User: The target is a bacterial SHS2 domain-containing protein, and the binder is a 74-residue minibinder.

Target sequence: MFDIKGLFSGGKQLAGLDIGSSCIKLAEIQDNPQGRILTRFSRIPLARGVIVDGAVVEPEALTATIKELYQQSGCKSKKIVTSISGHAVIVKKATFAQMDEEELRGLIHDEAGKYLPFDDMAAVDYDFQIVGENPYNPSQMEVLIVAAKKEIIEGYTEAVDAAGLIPVIMDVDSFALETMYEENYEFEENDVAVLINIGASITNLNAVKGGVSIFTRDFTLGGNAITEALAANLGVSFEEAEKAKIEGTGDDERARAAYREGLIAYADPICSEIERSVDYFRSTFGAENIGKVLLSGGGGMIPGMAADLGRRLGIQTEMVNPFKKIQCNKKVLEPGAAERIGPIAAVGVGLALRKIGDQ

Starting binder: QIRIINNQIAAHMMLNFLFQFNRAKPEEREELVKKFLERFNRFLEKRGMKPPSPEQERRLKRLMSYAEREIKKQ

Computed backbone of the complex, before any changes:
């Protein structure tokens, strides 16, 4: 008897929903025997204060914004892949006396406050994995503990559920970027690339060698830091500074473009932190031959950012193109638009590349 | 069902292995690989994550190819 699941193609497609603190993005990618096709890309601003430090503070506003995005896009896929910032997930490696997992589970529950920065462990989703013996004391073992507040995870899933969507997969944005990179870029086994996503609030750095992540960092600096510095310099509100950052200021387009060229001066804290992280990577991993740096996120689109980072690092640095191996219909993206939106679309593309069964 | 904690554990087991592998003496590396694979397989089994997802399988294969290559350079 035939399998009727294939007859309902709309139920099999997952949409990638990238929920950033200043912008929500939606991407759909269709797999065909001839390759991958971007069938939808849409984005909508998210009001400040709805998401703070990776946590949903105003869930009703997020739900309303997601619903509006779906209406604008015309997307029919109710099953989605989404992500949270790696910053919102706590990862610790700790040393314990040798014991079995049942004993360890009890001990971690009783002593969680020593390892995790939470007052109430009943409010935390966490688990652990023994990863080996302590190399200096075999009577001890090394344990990996991973945790997040339930309210963080639930804030995203509840807002998505309330919008009528089904969050099938939840990832972290650094791994979505890795998936995007693997799909769109050619690399050899010894090639090292550093993937940097500069979001509104959080920047993620992911060093990949031969397609394998070997180093990750998240830090709480992003495009908002540029806007705040600009607001202070201009003596205006954050909203006015954000508009000036995005559109420029001046009497005509040439003046506004020249204003935007000067914004790189406000990016020093972000670029310095990236430089420190890359220097740490070099000293720790001996990967002196970083071949390229790929920038994504709205904060990475400040004119001159790639050039400035390239000079600081001594490495070819460019804006990411998440559509190098993904066909784009001009109804979805007009010619030339890929360069303008590519860096903003990178996480969403990575999410949209996930297949049913990647759960 | 959302598996973000388990998926993060899996990802960081791989990162932890890689950190240990890169710092290990050449003669210790094969044993590290064997121990990692045994632990990772048990982790997947206990969490109902076998067979691994296509994404996890790709990441694991790339990680093992990297390790095999580095051992051959010795």
């Amino acid at each position: 008897m035939f399998d009727i699941k294939g007859l309902f193609s709309g139920g099999k497609q997952l949409a990638g929903l990238d929920i950033g603190s200043s912008c929500i993005k939606l991407a759909e990618i269709q797999d065909n025997p001839q390759g991958r096709i971007l069938t939808r890309f849409s984005r909508i601003p998210l009001a400040r204060g709805v998401i703070v430090d990776g946590a949903v503070v105003e869930p009703e506003a997020l739900t309303a914004t997601i619903k509006e995005l779906y209406q604008q896009s015309g997307c029919k896929s109710k099953k989605i892949v989404t992500s949270i910032s790696g910053h919102a997930v706590i990862v610790k490696k700790a040393t314990f006396a040798q014991m079995d997992e049942e004993e360890l589970r009890g001990l971690i529950h009783d002593e969680a406050g020593k390892y995790l920065p939470f007052d109430d462990m009943a409010a935390v989703d966490y688990d652990f994995q023994i990863v080996g013996e302590n190399p200096y004391n075999p009577s001890q073992m090394e344990v990996l503990i991973v945790a997040a507040k339930k309210e963080i995870i639930e804030g995203y899933t509840e807002a998505v559920d309330a919008a009528g969507l089904i969050p099938v997969i939840m990832d972290v944005d650094s791994f979505a970027l890795e998936t995007m990179y693997e799909e769109n870029y050619e690399f050899e086994e010894n090639d090292v690339a550093v993937l940097i996503n500069i979001g509104a609030s959080i920047t993620n750095l992911n060093a990949v060698k031969g397609g394998v992540s070997i180093f990750t960092r998240d830090f709480t600096l992003g495009g908002n830091a540029i806007t705040e510095a600009l607001a202070a310099n201009l003596g205006v509100s954050f909203e006015e500074a954000e508009k000036a950052k995005i559109e420029g200021t001046g009497d005509d387009e040439r003046a506004r473009a020249a204003y935007r060229e000067g914004l790189i001066a406000y990016a020093d804290p972000i670029c310095s932190e990236i430089e420190r992280s890359v220097d740490y990577f070099r000293s720790t991993f001996g990967a002196e031959n970083i071949g390229k740096v790929l920038l994504s996120g709205g904060g990475g689109m400040i004119p001159g950012m790639a050039a400035d980072l390239g000079r600081r690092l001594g490495i070819q640095t460019e804006m990411v193109n998440p559509f190098k191996k993904i066909q784009c219909n001009k109804k979805v993206l007009e010619p030339g638009a890929a360069e303008r939106i590519g860096p903003i679309a990178a996480v969403g593309v990575g999410l949209a590349l996930r297949k049913i069964g990647d759960q | 069902q959302i598996r973000i904690i388990n998926n993060q554990i899996a990802a960081h087991m791989m990162l932890n292995f890689l950190f240990q592998f890169n710092r290990a003496k050449p003669e210790e590396r094969e044993e590290l690989v064997k121990k990692f694979l045994e632990r990772f397989n048990r982790f997947l089994e206990k969490r109902g994550m076998k067979p691994p997802s296509p994404e996890q399988e790709r990441r694991l294969k790339r990680l093992m190819s990297y390790a095999e290559r580095e051992i051959k350079k010795q």

Where does the binder sit?

Expert: It covers a site made largely of strands and helices. All structures and changes in binding here come from computation, not measurement. Binder helix 1 lies on nonpolar target residues including Leu144, Val146, Met170, Val172 and Ile214. Helix 2 meets the target around Asp127 to Val131, and helix 3 faces a partly acidic surface bearing Glu178 and Glu189.

User: Each trial builds on the best design so far, the incumbent. Does the first mutation, Q20M, favour binding or disfavour it?

Expert: Neither, the prediction suggests. Binder Gln20, in helix 1, has no lasting partner, while Met20 rests against target Pro135. That added nonpolar contact brings no clear benefit, so the starting design remains the incumbent.

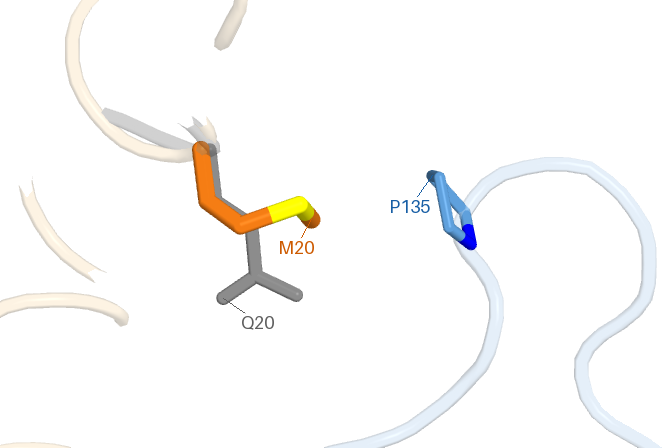
Q20M beside target Pro135, with the old binder laid onto the new pose, the old side chain gray, the new one orange and the target blue. These views use one predicted model apiece and draw its polar contacts as dashes; only those that persist from model to model count as bonds in the text.

User: Classify the effect of R39W on binding as increased, decreased or unchanged.

Expert: Decreased, as modelled. Binder Arg39, in helix 2, lies against target Val131 and hydrogen-bonds to its backbone. The tryptophan variant cannot be placed reliably, so its contacts are unknown. A rigid ring may be a poor substitute for a flexible hydrogen-bond donor here. Arg39 stays.

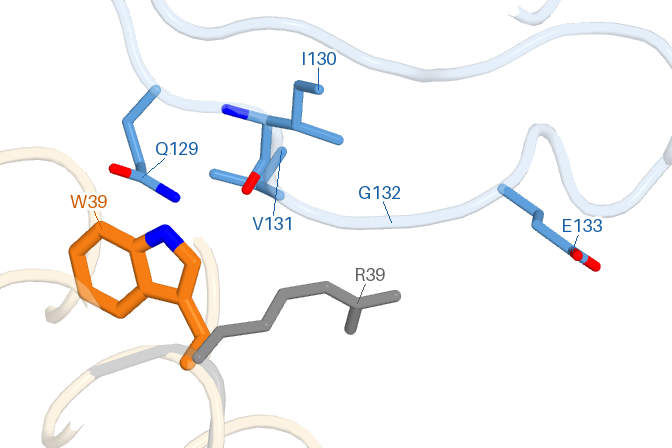
R39W laid onto the earlier design's pose, near target Gln129 through Glu133.

User: Gain, loss or no change from I2L?

Expert: A predicted gain. In the binder's opening loop, Ile2 touches target Thr157, Pro167 and Met170. Leu2 keeps the latter two and trades Thr157 for Val168. Leucine branches farther from the backbone, which may let it settle more comfortably on this nonpolar patch. I2L is carried forward.

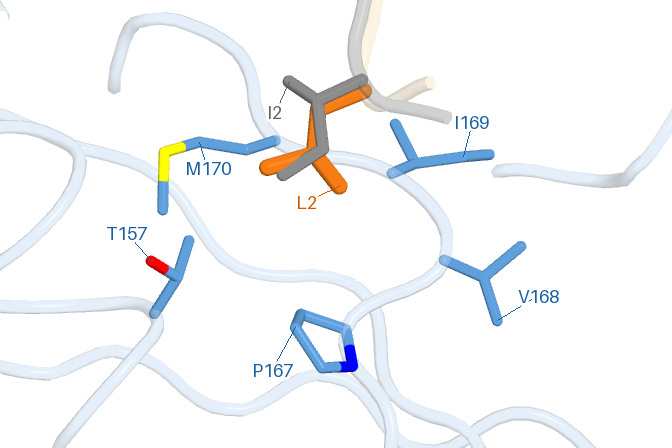
I2L among target Thr157, Pro167, Val168 and Met170.

User: In the computational model, do I4F, E55Q and Y66F together tighten or loosen the complex?

Expert: They tighten the modelled complex. In binder helix 1, Ile4 contacts target Ile84 and Met170, whereas Phe4 sets its broad ring against Met170 and Val172. In helix 3, Glu55 has a salt bridge to target Arg354 and a hydrogen bond to the Lys355 backbone. Gln55 instead hydrogen-bonds to target Thr179 and Glu182, its neutral amide plausibly suiting an acidic neighbour. Farther along that helix, Tyr66 only grazes target Glu189 and Asn190, while Phe66 rests on Glu189.

The binder also shifts. Its Leu2 leaves the Pro167 patch for target Asp125 and Tyr126, and its Gln8 gains a hydrogen bond to target Glu178. All three mutations enter the incumbent, though none can be credited alone.

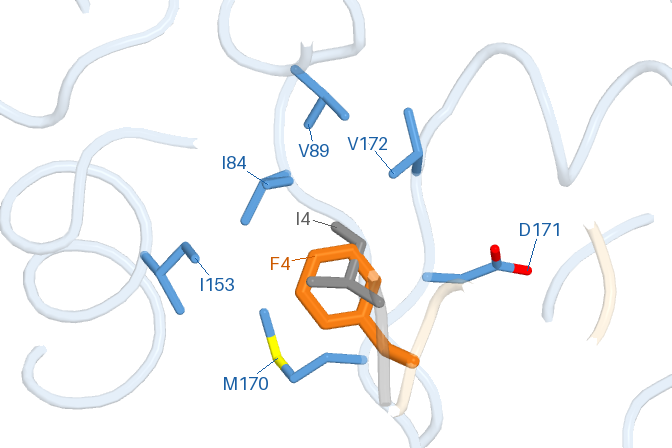
I4F with target Ile84, Ile153, Met170 and Val172.

User: Would the Q8F variant be preferred over the incumbent for engaging the target?

Expert: No, the incumbent is predicted to bind better. Binder Gln8, in helix 1, touches target Phe175 and hydrogen-bonds to Glu178. Phe8 keeps Phe175 and adds target Val91, Leu144 and Val146, but cannot make that bond. The salt bridge from binder Arg58 to target Glu183 also goes. The polar links seem worth more than the extra nonpolar contact.

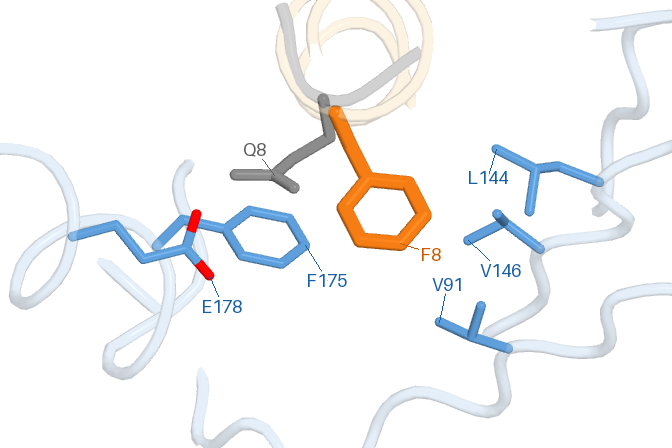
Q8F with target Val91, Leu144, Val146, Phe175 and Glu178.

User: Answer with up, down or flat: how does L2I affect binding?

Expert: Down, and steeply, in the prediction. Binder Leu2 now lies against target Asp125, Tyr126, Asp127 and Val146, while Ile2 finds no stable hold. The binder moves, losing hydrogen bonds from its Gln8 to target Glu178 and from its Asn16 to the target's Glu133 backbone. New contacts by binder Ile5 and Ile9 apparently do not compensate. Leucine beats its isomer in both backgrounds, which points to shape, and it stays.

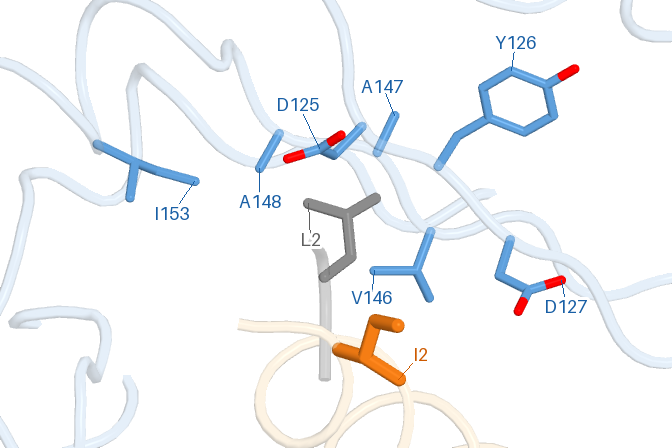
L2I near target Asp125, Tyr126, Asp127 and Val146.

User: Does R59H favour binding or disfavour it?

Expert: Disfavours it, according to the model. Binder Arg59, in helix 3, forms a salt bridge with target Glu182. Histidine, shorter and mostly uncharged, scarcely reaches that residue. The binder repositions, and its Gln8 loses target Phe175 and Glu178. Reach and positive charge probably both matter, and Arg59 is retained.

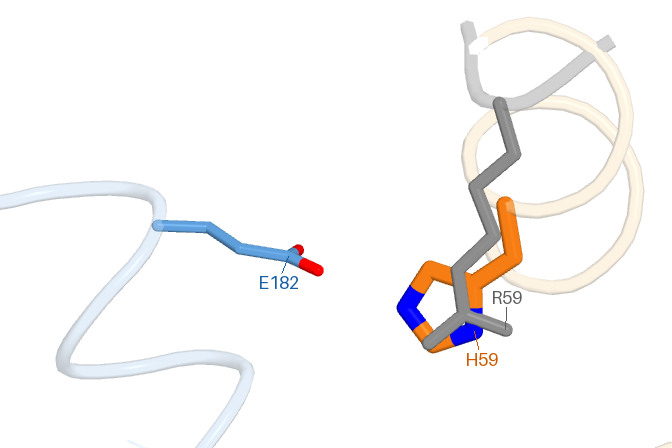
R59H beside target Glu182.

User: Is binding increased, decreased or unchanged with L2K?

Expert: Greatly decreased, by prediction. Binder Leu2 sits on target Asp125 through Asp127 and Val146, but the lysine variant has no trustworthy placement, so contacts cannot explain the loss. Despite the nearby aspartates, this position seems to prefer leucine's nonpolar shape to a positive charge.

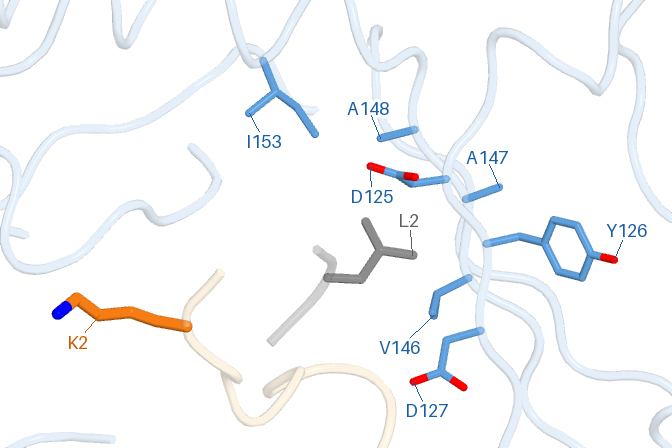
L2K laid onto the earlier design's pose, near target Asp125, Tyr126, Asp127 and Val146.

User: Gain, loss or no change from combining Q1W, R39M and R62Y?

Expert: A large predicted loss. At the binder's tip, the Gln1 backbone hydrogen-bonds to target Asp125, whereas Trp1 lies on Ile153, Thr157, Pro167 and Met170. Binder Arg39 touches target Gly132, and Met39 touches Val131. In helix 3, Arg62 makes salt bridges to target Glu182 and Glu189, while Tyr62 merely leans on Glu182 and Val212. The binder shifts too, taking its Leu2 off target Asp125 and Tyr126. The lost charge pairs are a plausible cause, but this trial cannot apportion blame.

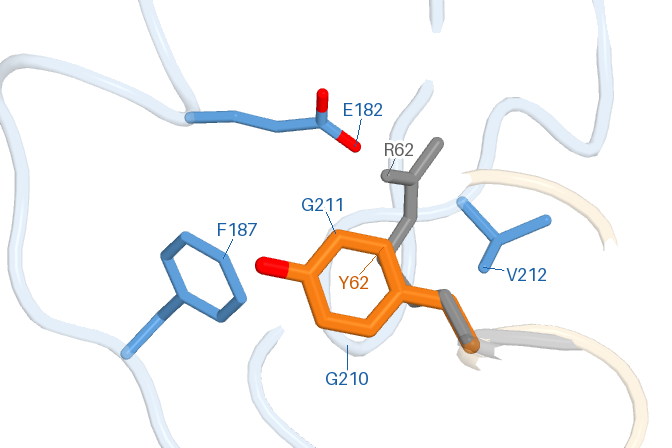
R62Y with target Glu182, Phe187 and Val212, the old binder laid onto the new pose.

User: Does R23M tighten or loosen the modelled complex?

Expert: It loosens the modelled complex. Binder Arg23, in helix 1, lies along target Pro135 and Tyr136 and donates a hydrogen bond to the Pro135 backbone. Methionine's side chain has no such donor and only brushes target Thr284. The pose changes, costing binder Leu2 its contacts with target Asp125 and Tyr126, and binder Gln8 its bond to Glu178. Arg23 may tether the helix to this target loop.

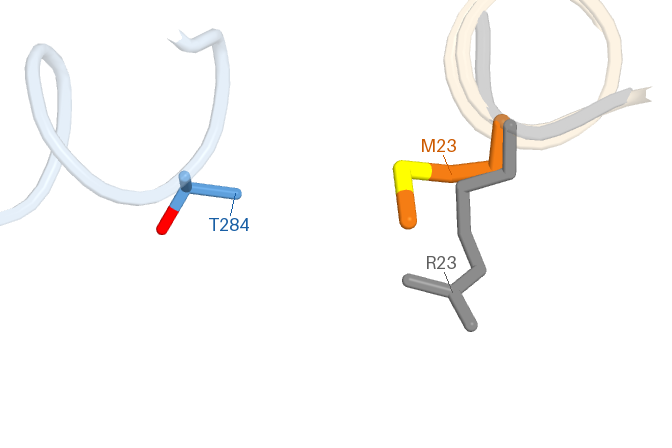
R23M near target Thr284, with the old binder laid onto the new pose.

User: Would R23P be preferred over the incumbent?

Expert: No, the incumbent is expected to bind better. Binder Pro23 gives up arginine's hold on target Pro135 and Tyr136 and finds no regular partner, with a similar shift and the same losses at binder Leu2 and Gln8. Proline may also strain the helix, but since methionine loses too, the missing tether is the simpler inference. Arg23 stays.

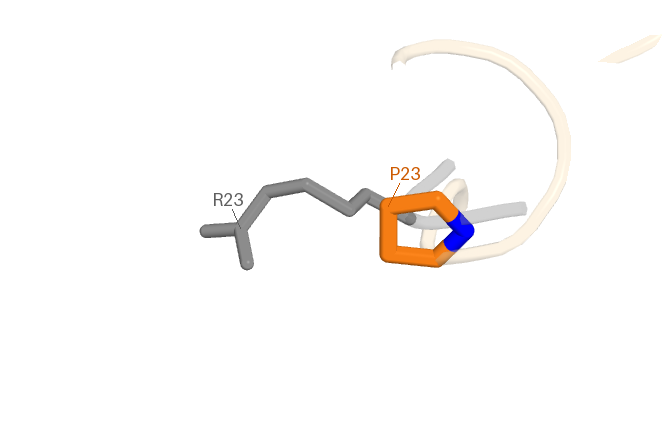
R23P with the old binder laid onto the new pose and no target residue close enough to draw.

User: Up, down or flat: how does P51E affect binding?

Expert: Up, as computed. Binder position 51 is in the loop between helices 2 and 3, and neither proline nor glutamate there keeps contact with the target. Nearby, binder Pro54 gains a contact with target Asp358. A more flexible loop might allow that, but the contacts do not establish the reason. P51E joins the incumbent.

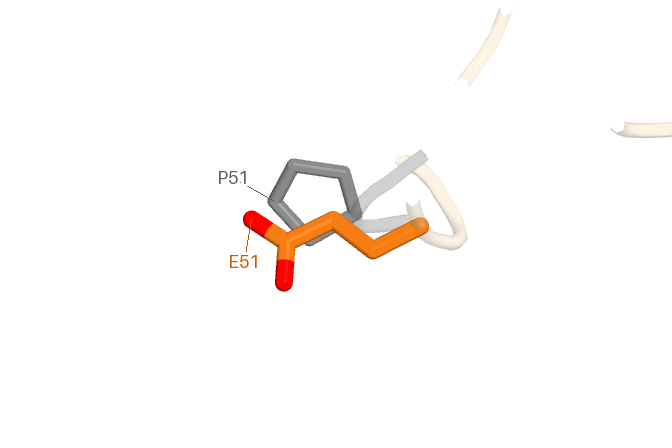
P51E, with no target residue near enough to be shown.

User: Does L15Y favour binding or disfavour it?

Expert: Neither, it seems from the model. Binder Leu15, in helix 1, nestles against target Lys209, Val212 and Ile214. Tyr15 gives up Val212, reaches target Phe285 and hydrogen-bonds to Glu288. Its neighbours adjust: binder His12 loses target Val212, and binder Phe19 trades target Lys209 for Tyr136. Gains and losses appear to cancel, so Leu15 remains.

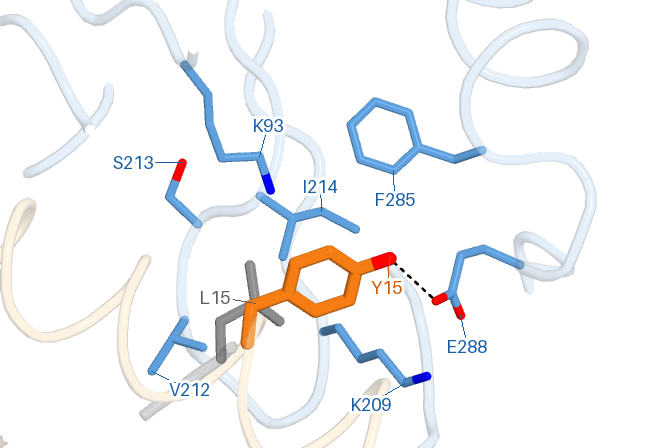
L15Y with target Lys209, Val212, Ile214, Phe285 and Glu288.

User: Classify binding after F66H as increased, decreased or unchanged.

Expert: Essentially unchanged in the prediction. Either ring in binder helix 3 rests on target Glu189, suggesting some tolerance here. Added contacts from binder Asn6 to target Gln359 and binder Arg62 to target Glu189 make no evident difference. The incumbent keeps Phe66.

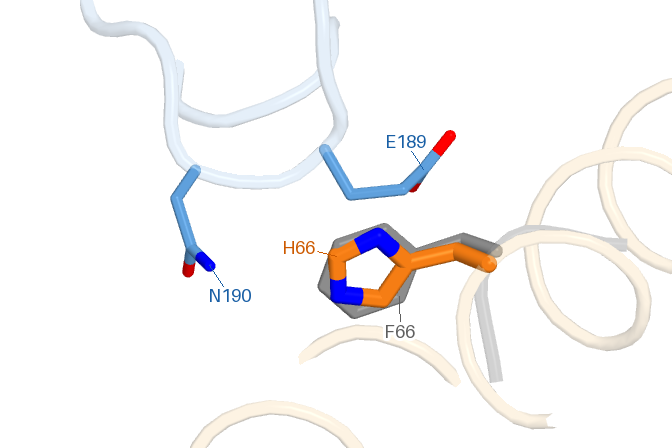
F66H beside target Glu189 and Asn190.

User: Gain, loss or no change from L15F, F19Y and R39K together?

Expert: A large computed loss. Binder Phe15 touches target Ile214 and Phe285 but drops leucine's contacts with Lys209 and Val212. One helical turn along, Phe19 lies against target Pro135, Lys209 and Ile214, whereas the more polar Tyr19 holds nothing consistently. Lys39 likewise lets go of target Gly132. Binder Arg59 gains a salt bridge to target Glu178, while binder Gln8 loses its bond there. Packing along helix 1 appears to suffer, but no single mutation can be blamed, and none is kept.

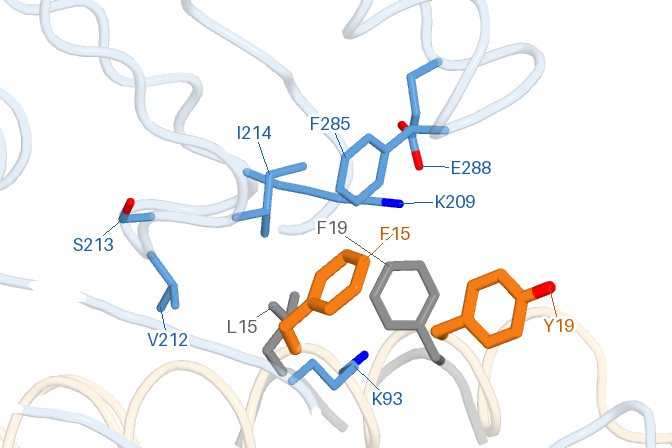
L15F and F19Y near target Lys209, Val212, Ile214 and Phe285.

User: Does L15F alone tighten or loosen the complex?

Expert: It loosens it in the model, though less than the triple mutation does. Binder Phe15 keeps target Lys209 and Ile214 and swaps Val212 for Phe285. Binder His12 also loses Val212, and binder Asn16 loses target Pro135 and its bond to the Glu133 backbone. Both rings tried at position 15 seem to disturb their neighbours, and tyrosine may repay that cost through its hydrogen bond to target Glu288. Leu15 stays.

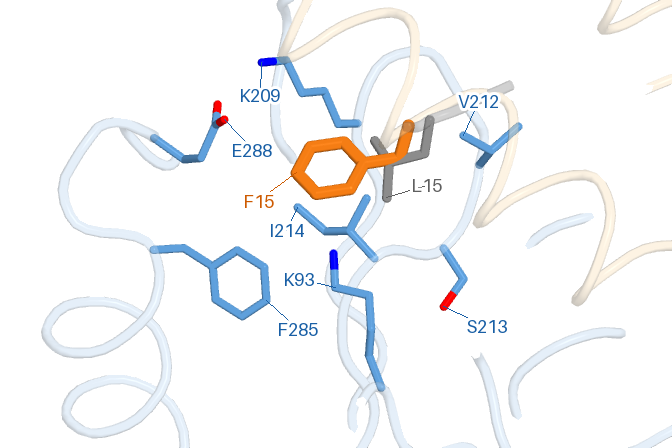
L15F with target Lys209, Val212, Ile214, Phe285 and Glu288.

User: Which design is best overall?

Expert: The one carrying I2L, I4F, P51E, E55Q and Y66F. It is predicted to bind far better than the start, and its interface is modelled with confidence.

Final binder: QLRFINNQIAAHMMLNFLFQFNRAKPEEREELVKKFLERFNRFLEKRGMKEPSPQQERRLKRLMSFAEREIKKQ

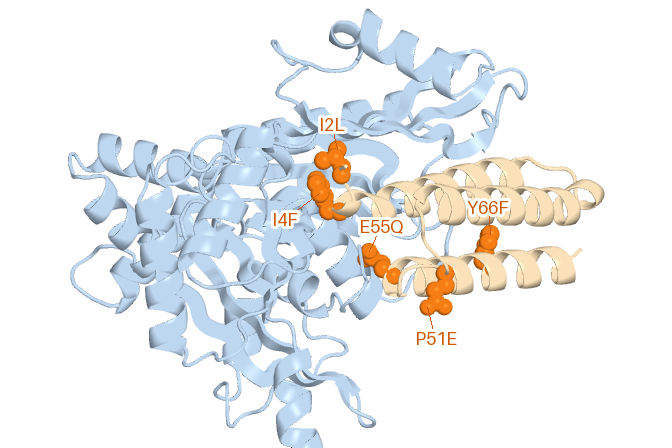
The whole final complex, with the target pale blue, the binder pale orange and side chains that differ from the start as orange spheres.

User: What does this target want from a binder?

Expert: The predictions favour well-fitted nonpolar side chains along the binder's opening loop and helix 1: Leu2 against target Tyr126 and Val146, and Leu15 and Phe19 around target Lys209 and Ile214. Binder Phe4, on target Met170 and Val172, is supported only as a package with Gln55 and Phe66, and Phe19 is never varied alone.

They also favour polar anchors, with binder Gln8 bonding to target Glu178 and binder Arg23 to the Pro135 backbone. In helix 3, long positive side chains suit the acidic surface, most clearly binder Arg59 on target Glu182, and probably Arg62 as well. Binder position 51 does better with glutamate than proline, for uncertain reasons.

In the binder, the predictions argue against isoleucine or lysine at 2, phenylalanine at 8 or 15, methionine or proline at 23, tryptophan at 39 and histidine at 59. Extra nonpolar contact is not enough by itself, especially when it costs a hydrogen bond or salt bridge.